Student: The target is an SDR family oxidoreductase from a Gemmatimonadota bacterium: MQGIAGRTILITGASRGLGAALAVAFGRAGARVAICARDGQALDAVAEAVVETGAVCYTRALDVRDEGKVEAWVRGAEQALGTPAVLVNNASALGPRVAIAEHDVAAWRETLDVNLTGAFLTSRAVLPFMLHRGDGVILNVSSGAAAPPRVEWGAYAVSKHALEGLSLNLAAELAGTGVRVNIVDPGAMRTEMRAAAYPTEDPAGVKLAAEVTGVFLWLAGDEAREVTGQRFRADEWAERRSSP

The starting nanobody is: QVQLQESGGGLVQAGGSLRLSCAASGGTFSRYNMGWFRQAPGKEREFVAASIVPRDKTYYADSVRGRFTISRDNAKNTVYLEMNSLKPEDTAVYYCAAEIANPNVRGFRPDKAFWGQGTQVTVSS

Here is the predicted structure of the unmutated complex.
Amino acid sequence: MQGIAGRTILITGASRGLGAALAVAFGRAGARVAICARDGQALDAVAEAVVETGAVCYTRALDVRDEGKVEAWVRGAEQALGTPAVLVNNASALGPRVAIAEHDVAAWRETLDVNLTGAFLTSRAVLPFMLHRGDGVILNVSSGAAAPPRVEWGAYAVSKHALEGLSLNLAAELAGTGVRVNIVDPGAMRTEMRAAAYPTEDPAGVKLAAEVTGVFLWLAGDEAREVTGQRFRADEWAERRSSP
Amino acid sequence: QVQLQESGGGLVQAGGSLRLSCAASGGTFSRYNMGWFRQAPGKEREFVAASIVPRDKTYYADSVRGRFTISRDNAKNTVYLEMNSLKPEDTAVYYCAAEIANPNVRGFRPDKAFWGQGTQVTVSS
């Protein structure tokens, strides 16, 4: 994928699932990869997988709700690897699968803080570097739960709607700067979050996270240099590129 | 800043062995990740091996795995590359590299490294 090699890629929620798959995929594409997640041991395992691709990996165990640690991670990644070129906001909490009217208030606040405020904090931290370069892309990982409306998705669905709103407004504000913002709905993936959301689903019928990374690499690369303020479904994107 | 001096290069028959040494001075040796790189005529410099502190992790290029061993002697501020079962394609100038270790970084960062002047290894067929 042209335009990835040698660039510094920041990924939140990278200890498992899609985030881990993205870290490895960007490493294979020749990127320098910076990752964060709360689970330091799981994060270290992903960093070793990235190094096995031949890439270098910067790691910090942190919670994306912690402004000071987010700022330190971004600054440390820039110092160690070079100017941030790509930010993938993938860190997410599912929260309770309940009706909104019955939703625990503390769990509601936590879900919004992780899924929305966390993406705001990381975006705010990288933007000075991207704007100084006149180049960068923020990819915000959304969900099919954002639309259409679904019963008993609680704060999760609301938080992904809000994340898409943040994405579109930020893209509009960044018009003409060379910094892009796009939304990716990866679709169903064989992950721990998916298993928790759908406990009776047969995981063998669900794609691996590694199978849905292509749209992220494309959006981060040179082919998508004019693409901003757009929403992509990974499956629809993959079908369009494979159609004769 | 750290200064690196390679030695131990030379001419050797295919199947033979050599031990390269890299003496480090001008810094605290235990704070540096140490690496070996090589450059054959007309080719780009390529990674060979690295020793990453403080976790004692070693990494090898696939082309040398099982034949080369990186080691370090902190008392002598020296890193070694033991090269066994040498092949004509191992012919190159071998460079020692050092970069200040960062506890949050995994792998070796060649763009952050200080470099030695190199030592020639020639493997005759």

Where do they meet?

Tutor: Along the target's helix carrying Asp44, Glu48 and Val51, and the neighbouring strand, Cys57 to Thr59. The binder's CDR2 faces the helix, while CDR3 pairs with the strand's backbone. Numbering is sequential along each chain, not an antibody scheme. All structures and binding changes here are computed, not measured.

Student: Each step mutates the best design so far, the parent. What does R109K do?

Tutor: Binder Arg109 rests on target Val56 and hydrogen-bonds to the backbone of target Ala80. Predicted binding is greatly reduced. Lysine keeps both contacts but puts its charge near target Arg32, possibly causing repulsion.

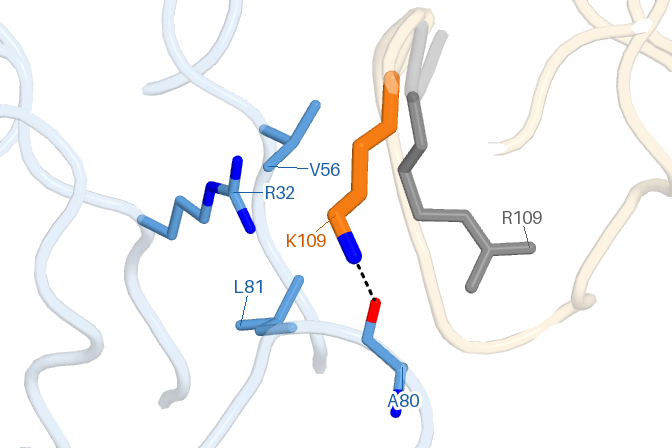
R109K, with the old side chain gray, the new one orange, and target Arg32, Val56, Ala80 and Leu81 blue. Dashes in these pictures mark polar contacts in a single prediction; the text goes by what most predictions agree on, which may be fewer bonds.

Student: And Y59F with G107Y?

Tutor: Binder Tyr59 hydrogen-bonds to target Glu48 and touches Val51; binder Gly107 grazes target Val51 and Val56. This is a much poorer predicted binder, with no reliable pose. The lost hydroxyl or the added bulk could be responsible.

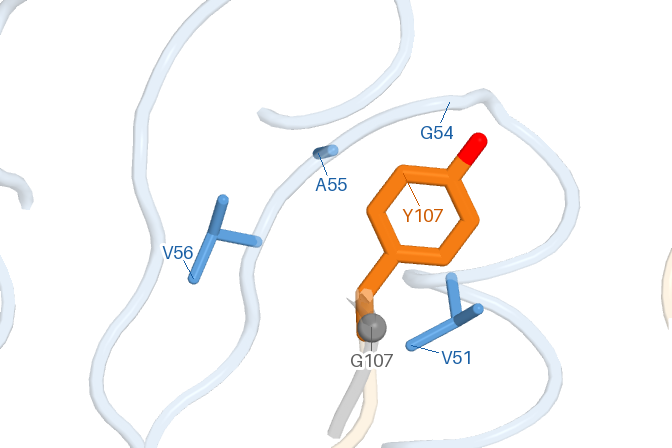
G107Y beside target Val51, Gly54, Ala55 and Val56.

Student: What about V105I?

Tutor: Binder Val105 leans on target Tyr58. Predicted binding is reduced. Isoleucine keeps that contact and reaches target Ala80, so the contacts don't explain the loss.

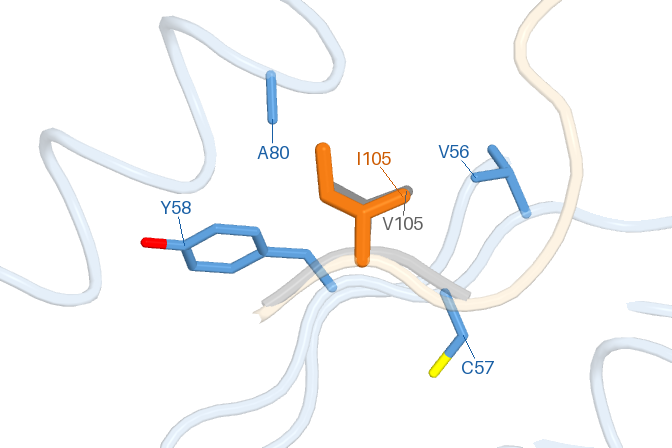
V105I with target Val56, Cys57, Tyr58 and Ala80.

Student: N33D and I100E together?

Tutor: Neither binder residue, in CDR1 and CDR3 respectively, steadily touches the target. Predicted binding is improved, and this becomes the parent. The new residues make no steady contact either, but binder Phe47 now meets target Gly54 and binder Tyr59 meets target Glu52, while binder Arg106 leaves target Ala47. The effect may be indirect, and neither mutation can be credited alone.

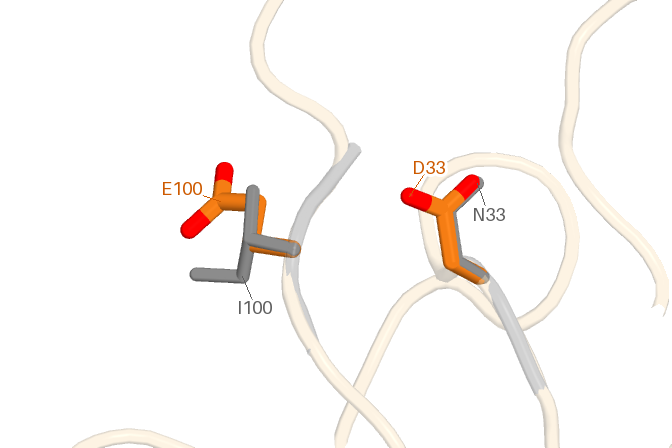
N33D and I100E, with the old binder laid onto the new pose.

Student: How does A101P fare?

Tutor: Binder Ala101, in CDR3, has no lasting target contact. Predicted binding is essentially unchanged, so the parent stays. Proline also lacks a partner, though binder Arg109 gains contact with target Leu81.

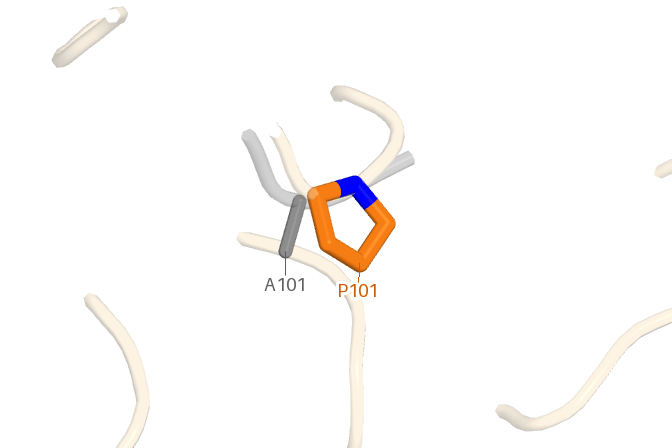
A101P in close-up.

Student: And F108Y?

Tutor: Binder Phe108 only brushes target Val56. The mutant is a far poorer predicted binder. Tyrosine brushes the same residue, leaving the drop unexplained.

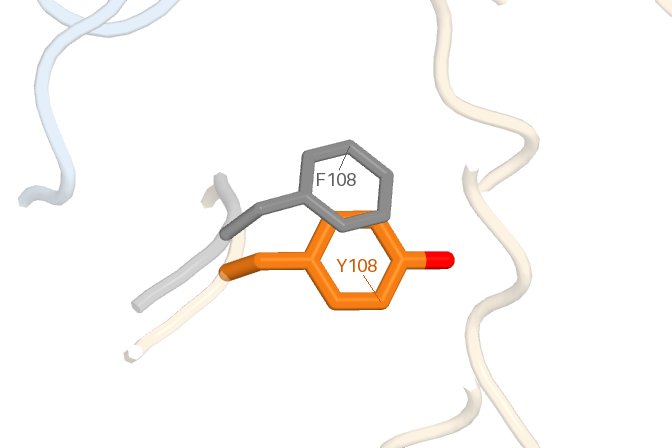
F108Y in close-up.

Student: What of Y59F with R106G?

Tutor: Binder Tyr59 hydrogen-bonds to target Glu48 and lies against Glu52. Binder Arg106 forms a salt bridge with target Asp44 and a backbone hydrogen bond with Cys57. Predicted binding is sharply reduced, and no dependable pose emerges. Glycine may loosen the loop, or the missing hydroxyl may matter.

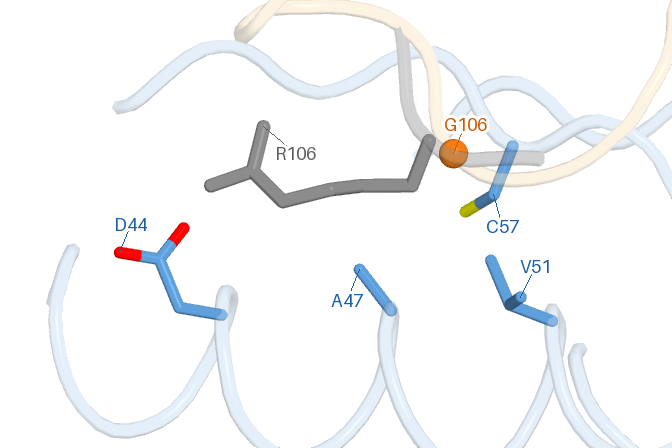
R106G with target Asp44, Ala47, Val51 and Cys57.

Student: What happens with K112N?

Tutor: Binder Lys112 lightly touches target Gln79 and Ala80. Predicted binding is greatly reduced. Asparagine grazes only Ala80, and the packing gained earlier on target Gly54 and Glu52 disappears, suggesting a shift across the interface.

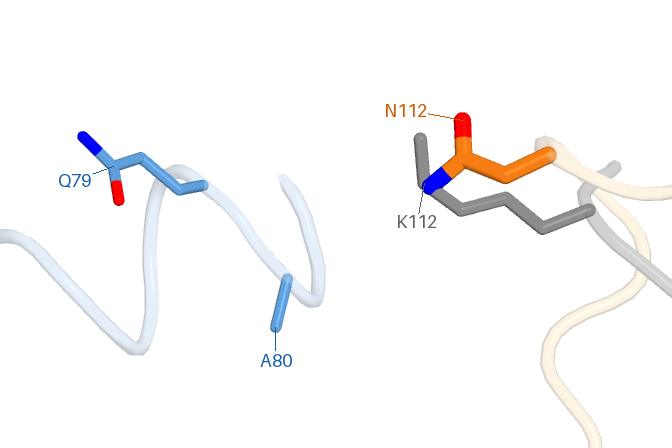
K112N near target Gln79 and Ala80.

Student: And R106I?

Tutor: Binder Arg106 has that salt bridge to target Asp44 and backbone bond to Cys57. The mutant is a better predicted binder and becomes the parent. Isoleucine gives up the bridge, keeps the backbone bond and settles against target Val51. A branched, nonpolar side chain probably suits both that patch and the strand pairing.

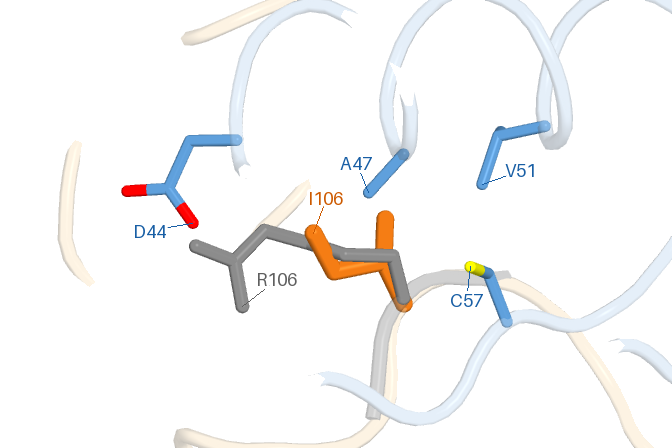
R106I with target Asp44, Ala47, Val51 and Cys57.

Student: F108R plus P110Q?

Tutor: Binder Phe108 skims target Val56, and binder Pro110 skims target Arg32. Predicted binding is greatly reduced, with no trustworthy pose to inspect. Either original residue might help shape CDR3.

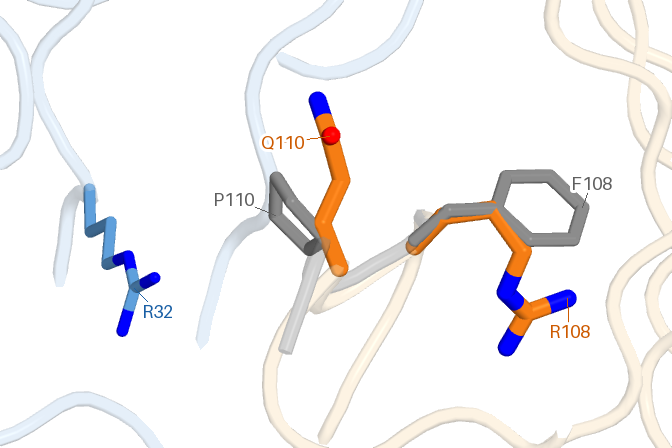
F108R and P110Q with target Arg32.

Student: How about K57R with G107R?

Tutor: Binder Lys57 pairs with target Glu48, while binder Gly107 lies lightly against target Val51, Ala55 and Val56. This is a much poorer predicted binder, and its placement is uncertain. Position 107 may lack room for a large side chain, but neither replacement there comes alone.

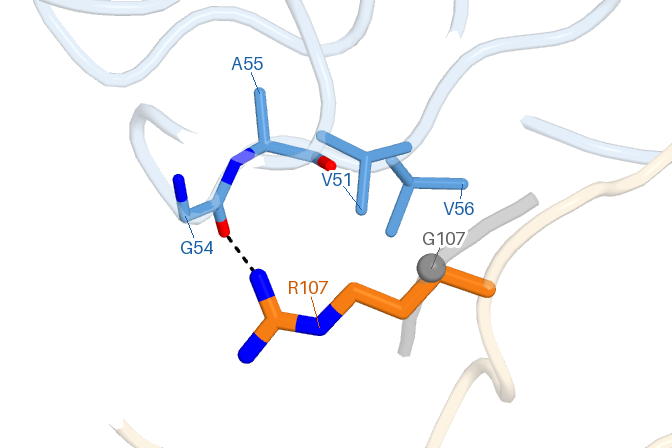
G107R beside target Val51, Gly54, Ala55 and Val56.

Student: And V105Y with I106L?

Tutor: Binder Val105 now just grazes target Val56 to Tyr58 and Ala80; binder Ile106 holds target Val51 and Cys57. Predicted binding is about the same, so neither mutation is kept. Tyrosine covers target Val56, Tyr58 and Ala80, and leucine meets target Ala47, Glu48 and Val51 with the backbone bond intact. Binder Tyr59 loses target Val51, perhaps offsetting the extra packing.

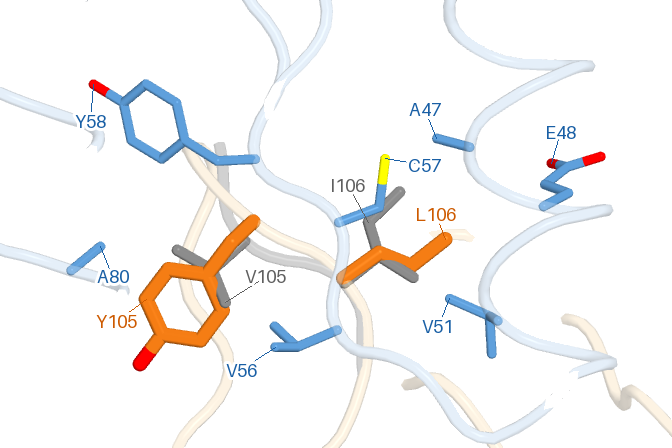
V105Y and I106L with target residues including Ala47, Val51, Tyr58 and Ala80.

Student: What does N102E do?

Tutor: Binder Asn102, in CDR3, has no steady partner on the target. Predicted binding is improved, giving a new parent. Glutamate has none either, but binder Val105 now presses on target Tyr58, and binder Ile106 on target Cys57. The loop may sit better against the strand.

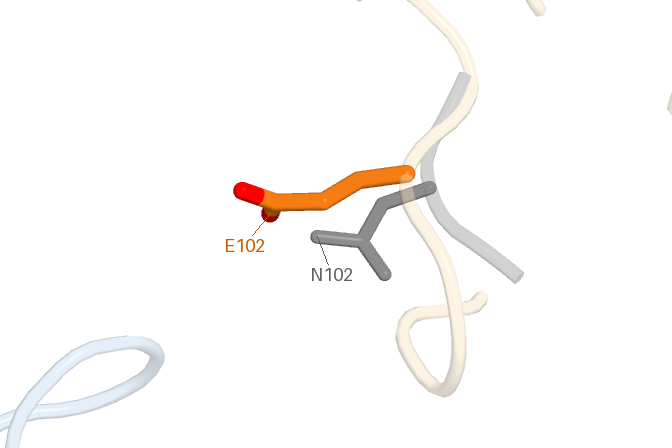
N102E in close-up.

Student: Y59R together with R109K?

Tutor: Binder Tyr59 engages target Glu48 and Glu52, and binder Arg109 engages target Val56 and Ala80. Predicted binding is steeply reduced. The new arginine forms salt bridges with both glutamates and lysine retains the old contacts, yet binder Arg55 loses its bridges to target Asp44 and Glu48. The arginines may compete, although R109K alone was already very costly.

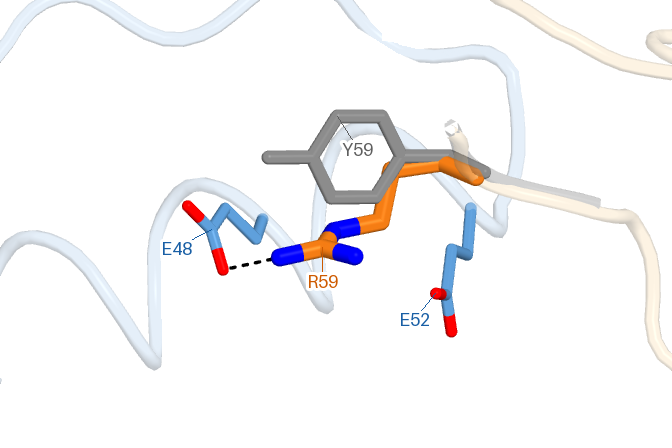
Y59R with target Glu48 and Glu52.

Student: What about V105I on this parent?

Tutor: Binder Val105 sits against target Tyr58. This time predicted binding is roughly unchanged, and the parent stays. Isoleucine trades Tyr58 for target Ala80, while binder Ile106 gains target Ala47. The mutation's effect seems to depend on its surroundings.

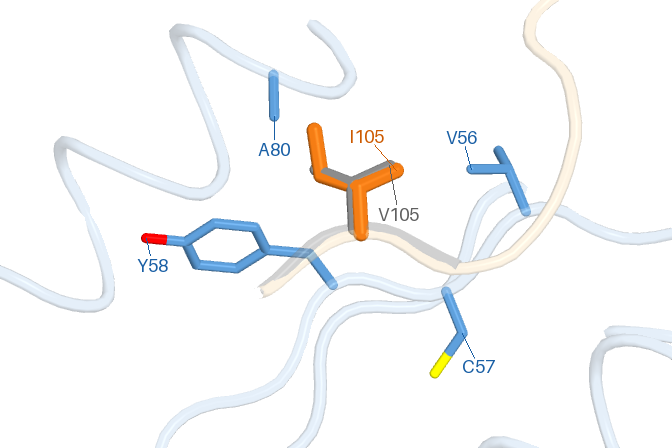
V105I with target Val56, Cys57, Tyr58 and Ala80.

Student: And D111T?

Tutor: Binder Asp111 forms a salt bridge with target Arg32. Predicted binding holds about level, so aspartate stays. Threonine makes no steady contact, and binder Ile106 loses its packing on target Cys57. The bridge appears to contribute little.

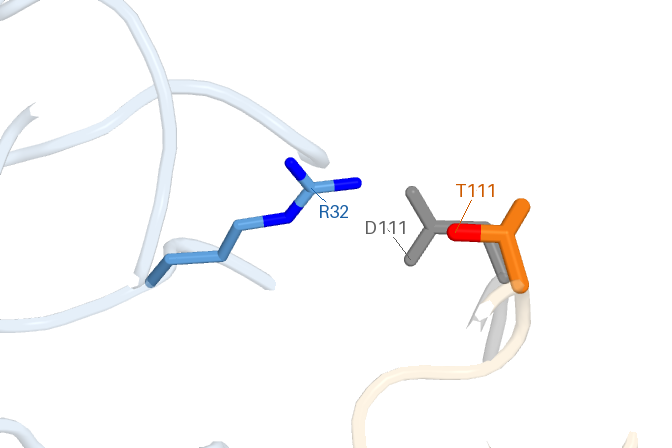
D111T with target Arg32.

Student: What about D111A?

Tutor: The parent's Asp111 still pairs with target Arg32. Again predicted binding is essentially unchanged, and the mutation is not kept. Alanine has no lasting contact, which also suggests a dispensable bridge.

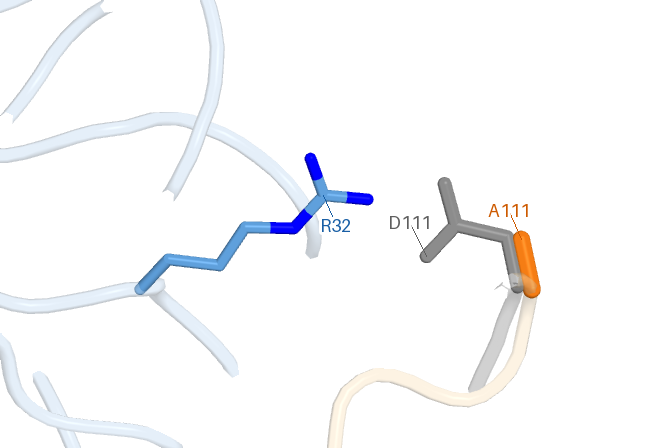
D111A with target Arg32.

Student: Which design comes out best?

Tutor: The one carrying N33D, I100E, N102E and R106I, a far better predicted binder than the start, with a confidently modelled interface: QVQLQESGGGLVQAGGSLRLSCAASGGTFSRYDMGWFRQAPGKEREFVAASIVPRDKTYYADSVRGRFTISRDNAKNTVYLEMNSLKPEDTAVYYCAAEEAEPNVIGFRPDKAFWGQGTQVTVSS

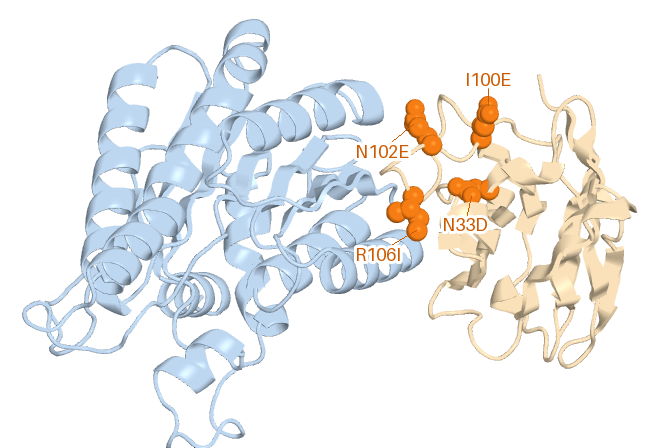
The final complex, with the target pale blue, the binder pale orange and the changed side chains as orange spheres.

Student: So what does this target want from a binder?

Tutor: The predictions favor a CDR3 that pairs backbone to backbone, binder Asn104 with target Thr59 and binder Ile106 with target Cys57. They favor a nonpolar side chain at binder position 106 against target Val51, and arginine at 109 reaching target Val56 and Ala80. Valine suffices at binder position 105, and 111 need not be charged.

The target's acidic helix, with Asp44, Glu48 and Glu52, is met by binder Arg55, Lys57, Tyr59 and Arg65, though no step tests these individually. Away from direct contact, the predictions favor binder Glu102 and the pair Asp33 and Glu100.

They disfavor lysine at binder position 109, tyrosine at 108 and asparagine at 112. Bulk at 107 and replacing Tyr59 also look risky, although that evidence comes only from paired mutations.